# Nanobody design against a glutaredoxin domain-containing protein

The target is a glutaredoxin domain-containing protein from Eubacteriales.

Target sequence: MKVIMYGTLICEDCVEALKVLEEKKIDVDFRDFNEKTENIKGFLKYRDELAMFDEIKKENKIGIPCFVLEDETITLDVEEVMKKAECE

Starting nanobody, numbered sequentially along the chain: QVQLVESGGGLVQAGGSLRLSCAASRSSIRGRRVGWYRQAPGKQRELVADIGITGITDYADSVKGRFTIARDNAKNTAYLQMNSLKPEDTAVYYCNARKFSSSSEELWGQGTQVTVSS

This is the structural model for those sequences.
């Protein structure tokens, strides 16, 4: 199973999530904001359009780590990612 | 241009040790996964050891307990410590660095020969 993760290594939540996924041998396509602006734009496509980010914006949070699964499910919960990986 | 350079190979007697280095230039390994692969004559290239962005390691069963992969992001270098070497470990060893982003490219070194005599 491959999962896309948007985030940055400056963010402690992103580092912890990436470590958990690497420990579980989950193939993570890390879309690092520090690498290039296309990764930020890719994330903002979701953050600007999806209602799931409405409360995050009200709280002045970024909304990372953000995961996009192979079935195009979008979640901020690394536990959901791990549960889907266990079913494969 | 980004380049990976392996070093530390050579001839060693069975039971001996070698430390391979994989030095990167003009690009950082910090955001990349690094793997060591080996290829013996007439065989397919196989993964020997892998180290993730966060330092999580994985090893082929044939080298577990004998080989250790490490990374030093400050020196832009990865290492493969090979202990208790066997003639079966004889191969050309390659390092590889990769990202999983859509724009990422796979980087390979030229390889370093390891020969283990009995």
């Amino acid at each position: 199973m491959k999962v896309i993760m948007y985030g940055t290594l400056i963010c402690e939540d992103c580092v912890e999530a990436l470590k958990v996924l690497e420990e579980k041998k989950i193939d993570v396509d890390f879309r690092d904001f520090n690498e290039k602006t296309e990764n930020i734009k890719g994330f903002l496509k979701y953050r600007d359009e999806l209602a799931m980010f409405d409360e995050i914006k009200k709280e002045n949070k970024i909304g990372i780590p953000c995961f996009v699964l192979e079935d195009e499910t979008i979640t901020l919960d690394v536990e959901e990612v791990m549960k889907k990986a266990e079913c494969e | 241009q980004v380049q990976l350079v392996e070093s530390g190979g050579g001839l060693v007697q069975a039971g001996g040790s070698l430390r391979l280095s994989c030095a990167a230039s003009r690009s950082s390994i910090r955001g990349r996964r690094v793997g060591w692969y080996r290829q013996a004559p007439g065989k397919q290239r196989e993964l020997v050891a892998d180290i993730g962005i966060t330092g999580i390691t994985d090893y082929a069963d044939s080298v577990k307990g004998r080989f250790t992969i490490a990374r030093d992001n400050a020196k832009n270098t990865a290492y493969l410590q090979m202990n208790s070497l066997k003639p079966e470990d004889t191969a050309v060893y390659y390092c590889n660095a990769r990202k999983f982003s859509s724009s990422s490219e796979e980087l390979w070194g030229q390889g370093t020969q390891v020969t283990v005599s009995s």

All structures and binding outcomes here are computed predictions, and none comes from measurement.

## Trial 1

Swapping T to I at position 54 and T to Y at position 57, both in CDR2, weakens predicted binding. Binder T54 lies against target L18, K19 and E22 and hydrogen-bonds to E22, while T57 has no lasting partner. The variant cannot be placed reliably. Losing the T54 hydroxyl may contribute, but the swaps are not separated.

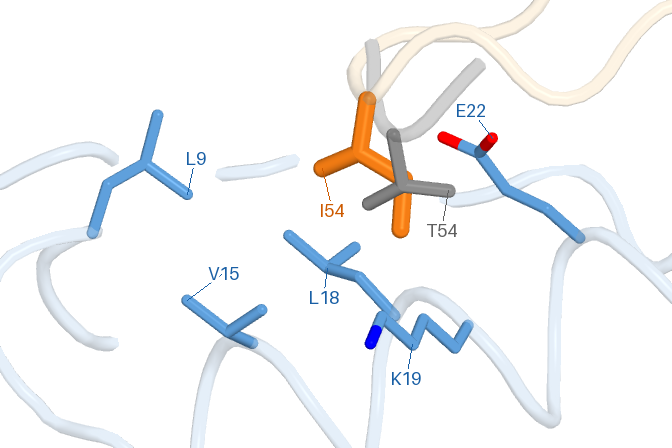
T to I at position 54, with the old side chain gray, the new one orange, and target residues including L18, K19 and E22 blue. Here and below, any dashes link polar atoms that lie close in one sampled model; only those that persist from model to model count as bonds in the text.

## Trial 2

T to G at position 54 and S to Y at position 101, in CDR3, leave predicted binding about level. Binder G54 keeps only a backbone hydrogen bond to target E22. Meanwhile, Y101 meets target K25 and D27, binder S102 bonds to D27, and binder K99 trades target E35 for D29. Gains in CDR3 may offset losses in CDR2. The starting design remains the parent sequence, on which further swaps are made.

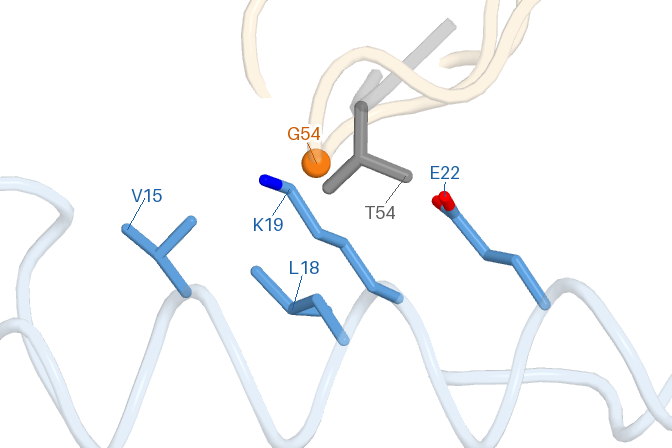
T to G at position 54, beside target V15, L18, K19 and E22.

## Trial 3

With R to N at position 33 in CDR1 and G to H at position 52 in CDR2, the design is inferior by the score. Binder R33 forms a salt bridge with target E22, which G52 just grazes. Lost charge or added bulk could be responsible, but the variant's placement is too uncertain to tell.

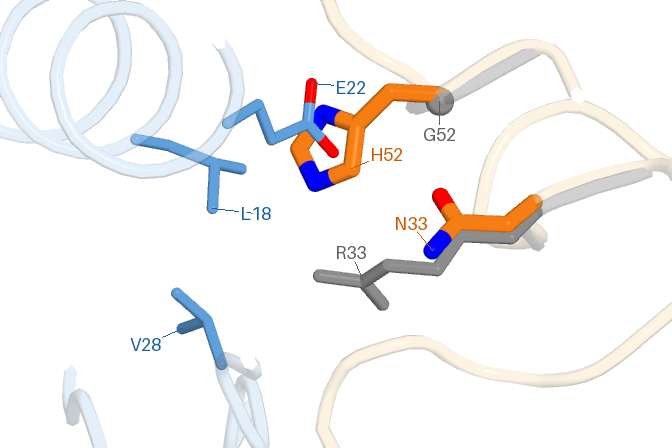
R to N at position 33 and G to H at position 52, overlaid on the parent pose near target L18, E22 and V28.

## Trial 4

Two CDR3 swaps, S to G at position 101 and S to K at position 103, give weaker predicted binding. Neither serine contacts the target consistently, and the variant has no dependable pose, so contacts do not explain the decline.

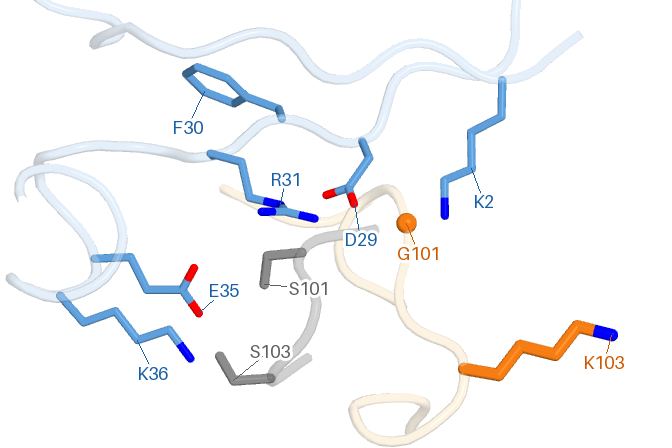
S to G at position 101 and S to K at position 103, overlaid on the parent pose near target K2, D29 and E35.

## Trial 5

K to R at position 99 and S to R at position 101 make predicted binding far stronger, and both enter the parent sequence. Binder K99 pairs only with target E35, whereas R99 bridges D29 and E35 and hydrogen-bonds to the F30 backbone. Binder R101 and S102 gain hydrogen bonds to target D27.

Arginine's broad guanidinium group can serve several acceptors at once. The new bonds apparently outweigh the nearby positive charges of target R31 and K25, though neither swap can be credited alone.

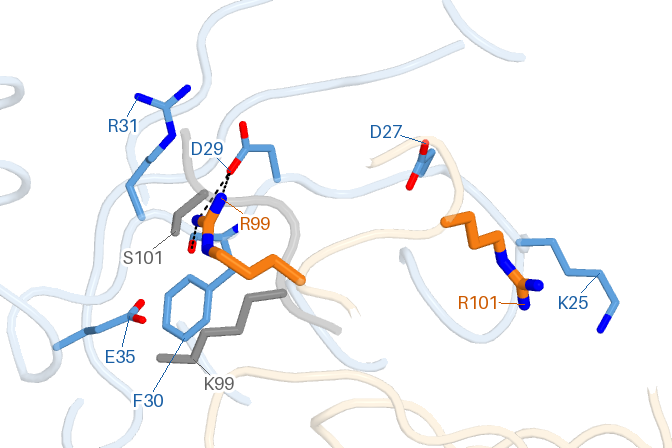
K to R at position 99 and S to R at position 101, with target D27, D29, F30 and E35.

## Trial 6

S to R at position 102 is inferior by the score. The arginine keeps the backbone bond to target D27, replaces serine's other hydrogen bond with salt bridges to D27 and E70, and rests against target K2. Despite these additions, a short hydroxyl side chain may fit better here, perhaps because K2 is also positive.

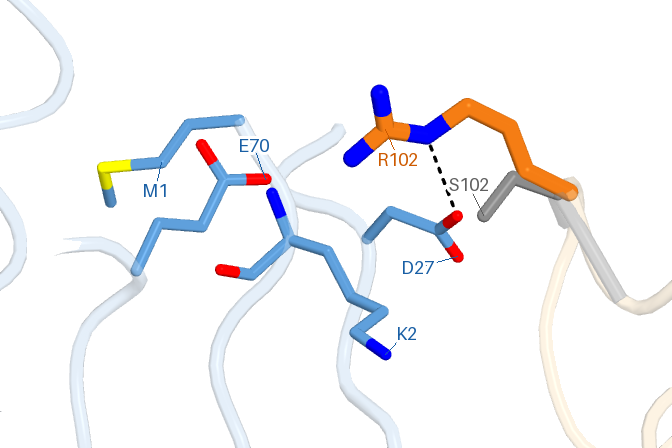
S to R at position 102, among target M1, K2, D27 and E70.

## Trial 7

Swapping I to V at position 56 strengthens predicted binding, and the parent sequence takes on the valine. In CDR2, I56 touches K19, E22 and E23 on the target helix, while V56 touches only the glutamates. The smaller hydrophobic group may sit more easily on this charged surface.

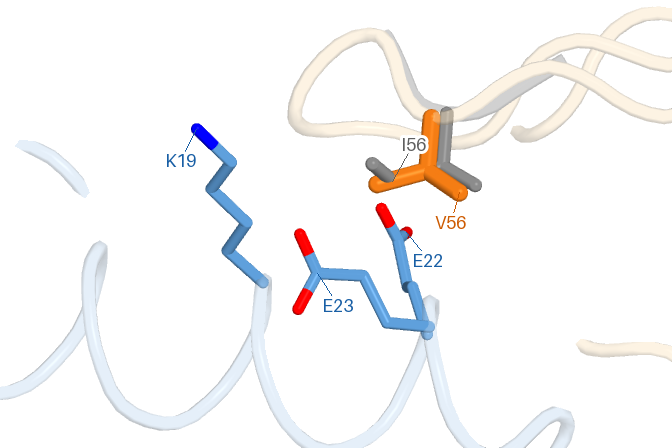
I to V at position 56, against target K19, E22 and E23.

## Trial 8

After I to L at position 53 and R to K at position 99, predicted binding is far weaker. In CDR2, leucine keeps isoleucine's contacts with target L18 and F30 but misses L9. Lysine retains target E35, loses the D29 bridge and F30 backbone bond, and approaches the like-charged K36. Either swap could account for the drop.

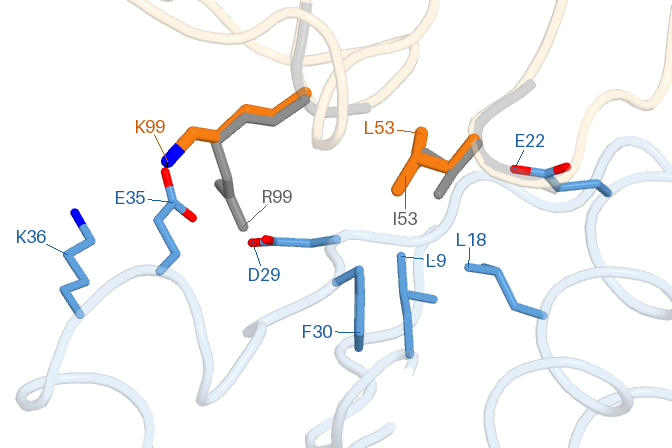
I to L at position 53 and R to K at position 99, with target L9, L18, D29, F30 and E35.

## Trial 9

R to I at position 30, in CDR1, is roughly equal by the score and is not kept. Binder R30 leans on target L9 and pairs with target D32, whereas isoleucine only brushes L9. Those contacts seem to contribute little.

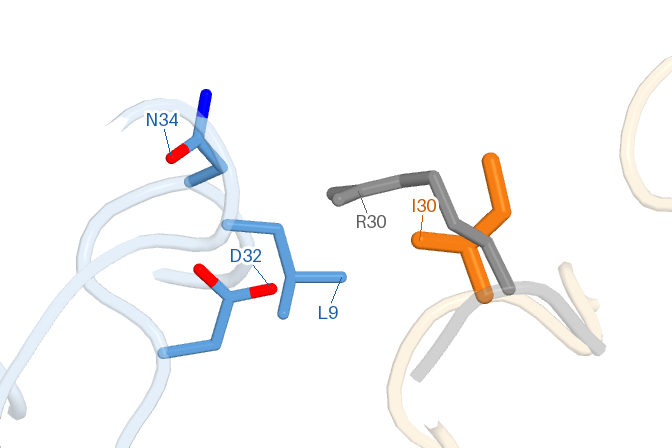
R to I at position 30, near target L9, D32 and N34.

## Trial 10

The variant with T to P at position 54 and F to Y at position 100 is far inferior by the score. Proline preserves the helix packing but lacks both a backbone NH and a hydroxyl. The hydrogen bonds from binder positions 53 and 54 to target E22 disappear, which is a plausible cause. However, Y100 also loses phenylalanine's contact with target V28.

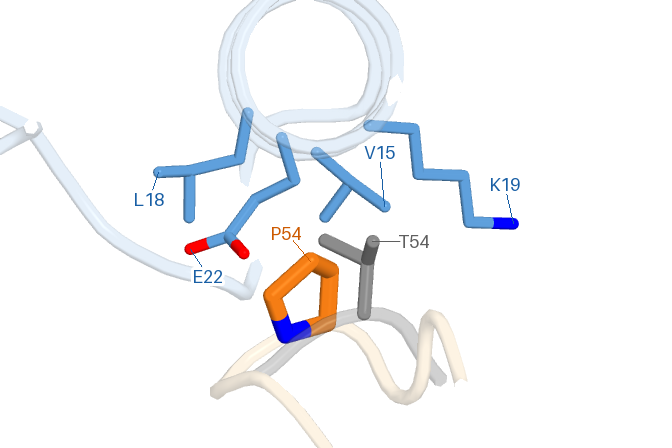
T to P at position 54, facing target V15, L18, K19 and E22.

## Trial 11

Together, G to N at position 31 and R to I at position 33 are superior by the score and join the parent sequence. Unlike glycine, binder N31 touches and hydrogen-bonds to target D32. I33 gives up the salt bridge to target E22, and binder R30 and R101 lose some packing. The new polar contact may outweigh these losses, but its effect is not isolated.

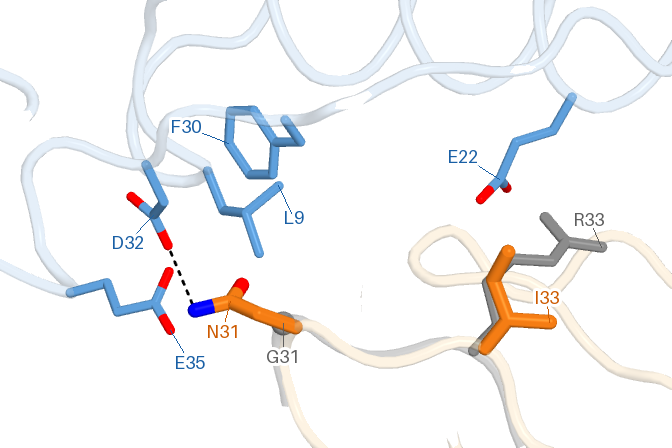
G to N at position 31 and R to I at position 33, with target E22, F30 and D32.

## Trial 12

N to G at position 31 with V to I at position 56 weakens predicted binding. Binder G31 loses the hold on target D32, while I56 regains target K19. Binder R30 picks up target L9 and binder R32 pairs with target E35, apparently without compensating. The result fits the preference for valine in trial 7, leaving asparagine's share unclear.

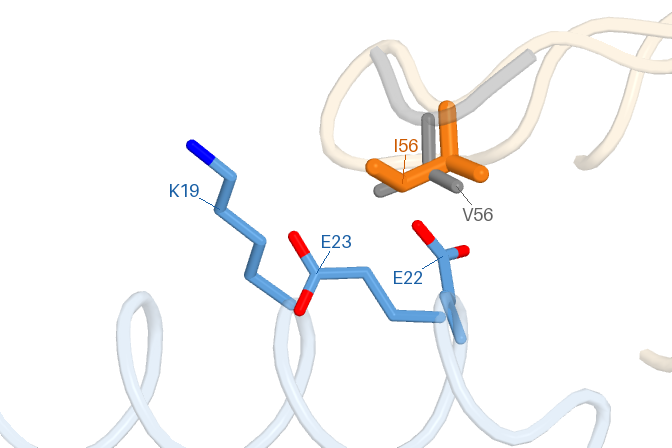
V to I at position 56, beside target K19, E22 and E23.

## Trial 13

Changing R to Q at position 99 leaves the design inferior by the score. Glutamine only grazes target V28, giving up the E35 salt bridge and F30 backbone bond. New CDR1 contacts do not make up the difference, which suggests that arginine's reach and charge matter on this acidic patch.

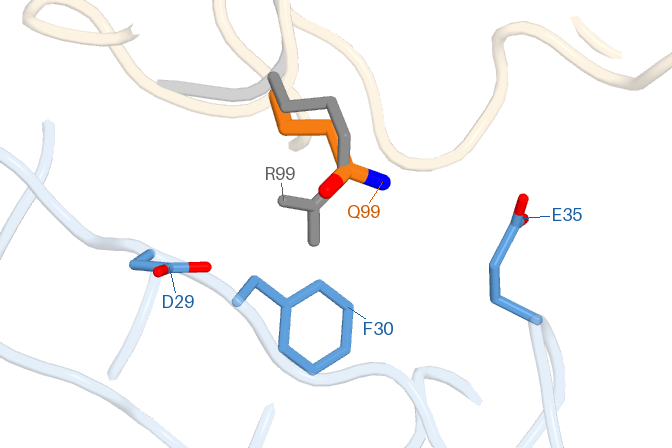
R to Q at position 99, near target D29, F30 and E35.

## Trial 14

R to K at position 30 and G to N at position 52 make predicted binding much weaker. The original residues only skim target L9 and E22, respectively, and the variant has no trustworthy placement. Since position 30 tolerates isoleucine, crowding at position 52 is the likelier explanation, consistent with trial 3.

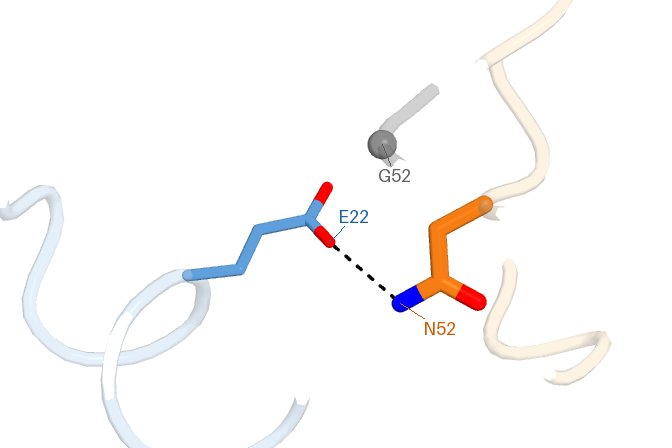
G to N at position 52, next to target E22.

## Trial 15

With T to K at position 54 and D to W at position 58, the design is far inferior by the score. These CDR2 swaps remove the hydroxyl beside target E22 and the carboxylate paired with target K25. Both also add bulk, but without a reliable pose the cause remains uncertain.

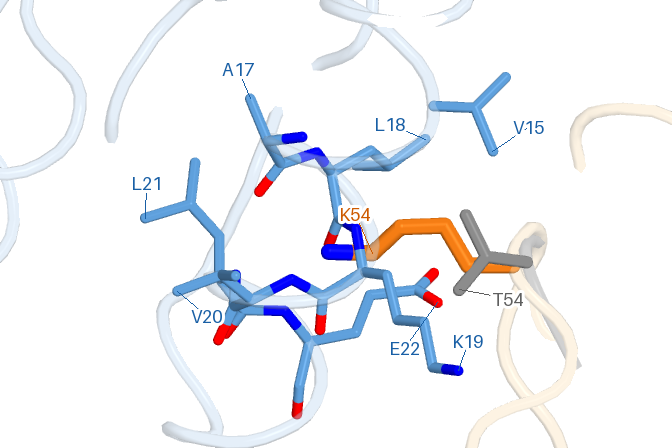
T to K at position 54, overlaid on the parent pose near target L18, K19 and E22.

## Trial 16

T to S at position 54 plus G to L at position 55 gives far weaker predicted binding. Serine keeps the hydrogen bonds to target E22 but no longer packs against it, and leucine, like glycine, hardly reaches E22. Binder I53 also loses target L18. Threonine's methyl group or glycine's backbone freedom may help seat the loop.

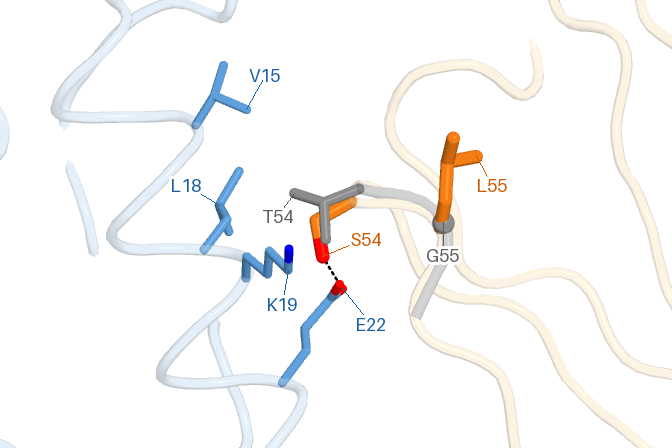
T to S at position 54 and G to L at position 55, with target L18, K19 and E22.

## Trial 17

Combining N to G at position 31 with R to S at position 101 proves far inferior by the score. Binder G31 again loses target D32. S101 shifts to target D29, and both it and binder S102 lose their hydrogen bonds to target D27. Arginine may help position this backbone, although the two swaps' effects cannot be separated.

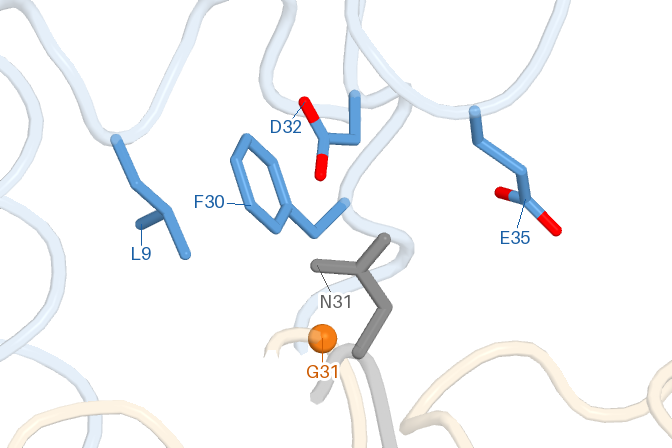
N to G at position 31, near target L9, F30, D32 and E35.

## The final design and what the target wants

The best design comes from trial 11 and carries N31, I33, V56, R99 and R101. Its predicted binding is far stronger than that of the starting nanobody, with a confidently modelled interface.

Final sequence: QVQLVESGGGLVQAGGSLRLSCAASRSSIRNRIVGWYRQAPGKQRELVADIGITGVTDYADSVKGRFTIARDNAKNTAYLQMNSLKPEDTAVYYCNARRFRSSSEELWGQGTQVTVSS

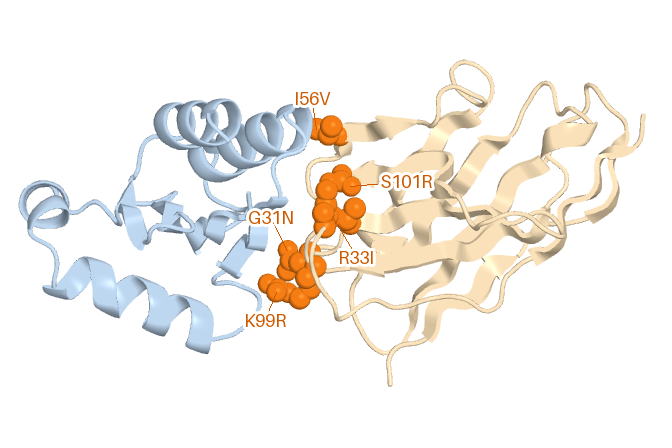
The final complex, with the target pale blue, the binder pale orange and side chains that differ from the start as orange spheres.

In CDR2, the predictions favor compact, branched side chains. Binder I53 covers target L9, L18 and F30, T54 hydrogen-bonds to target E22, and V56 rests on target E22 and E23. Acidic D58 pairs with target K25.

In CDR3, they favor arginine at position 99, reaching target E35 and the F30 backbone. Aromatic F100 lies against target K2 and D29, while the R101 backbone and small, polar S102 hold target D27. In CDR1, the amide-bearing N31 meets target D32 and is favored together with I33.

The predictions argue against glutamine at position 99, arginine at 102 and isoleucine at 56. Less directly, paired swaps discourage replacing binder G52 or G55, or putting proline or bulky residues at position 54. Extra salt bridges alone do not ensure stronger predicted binding.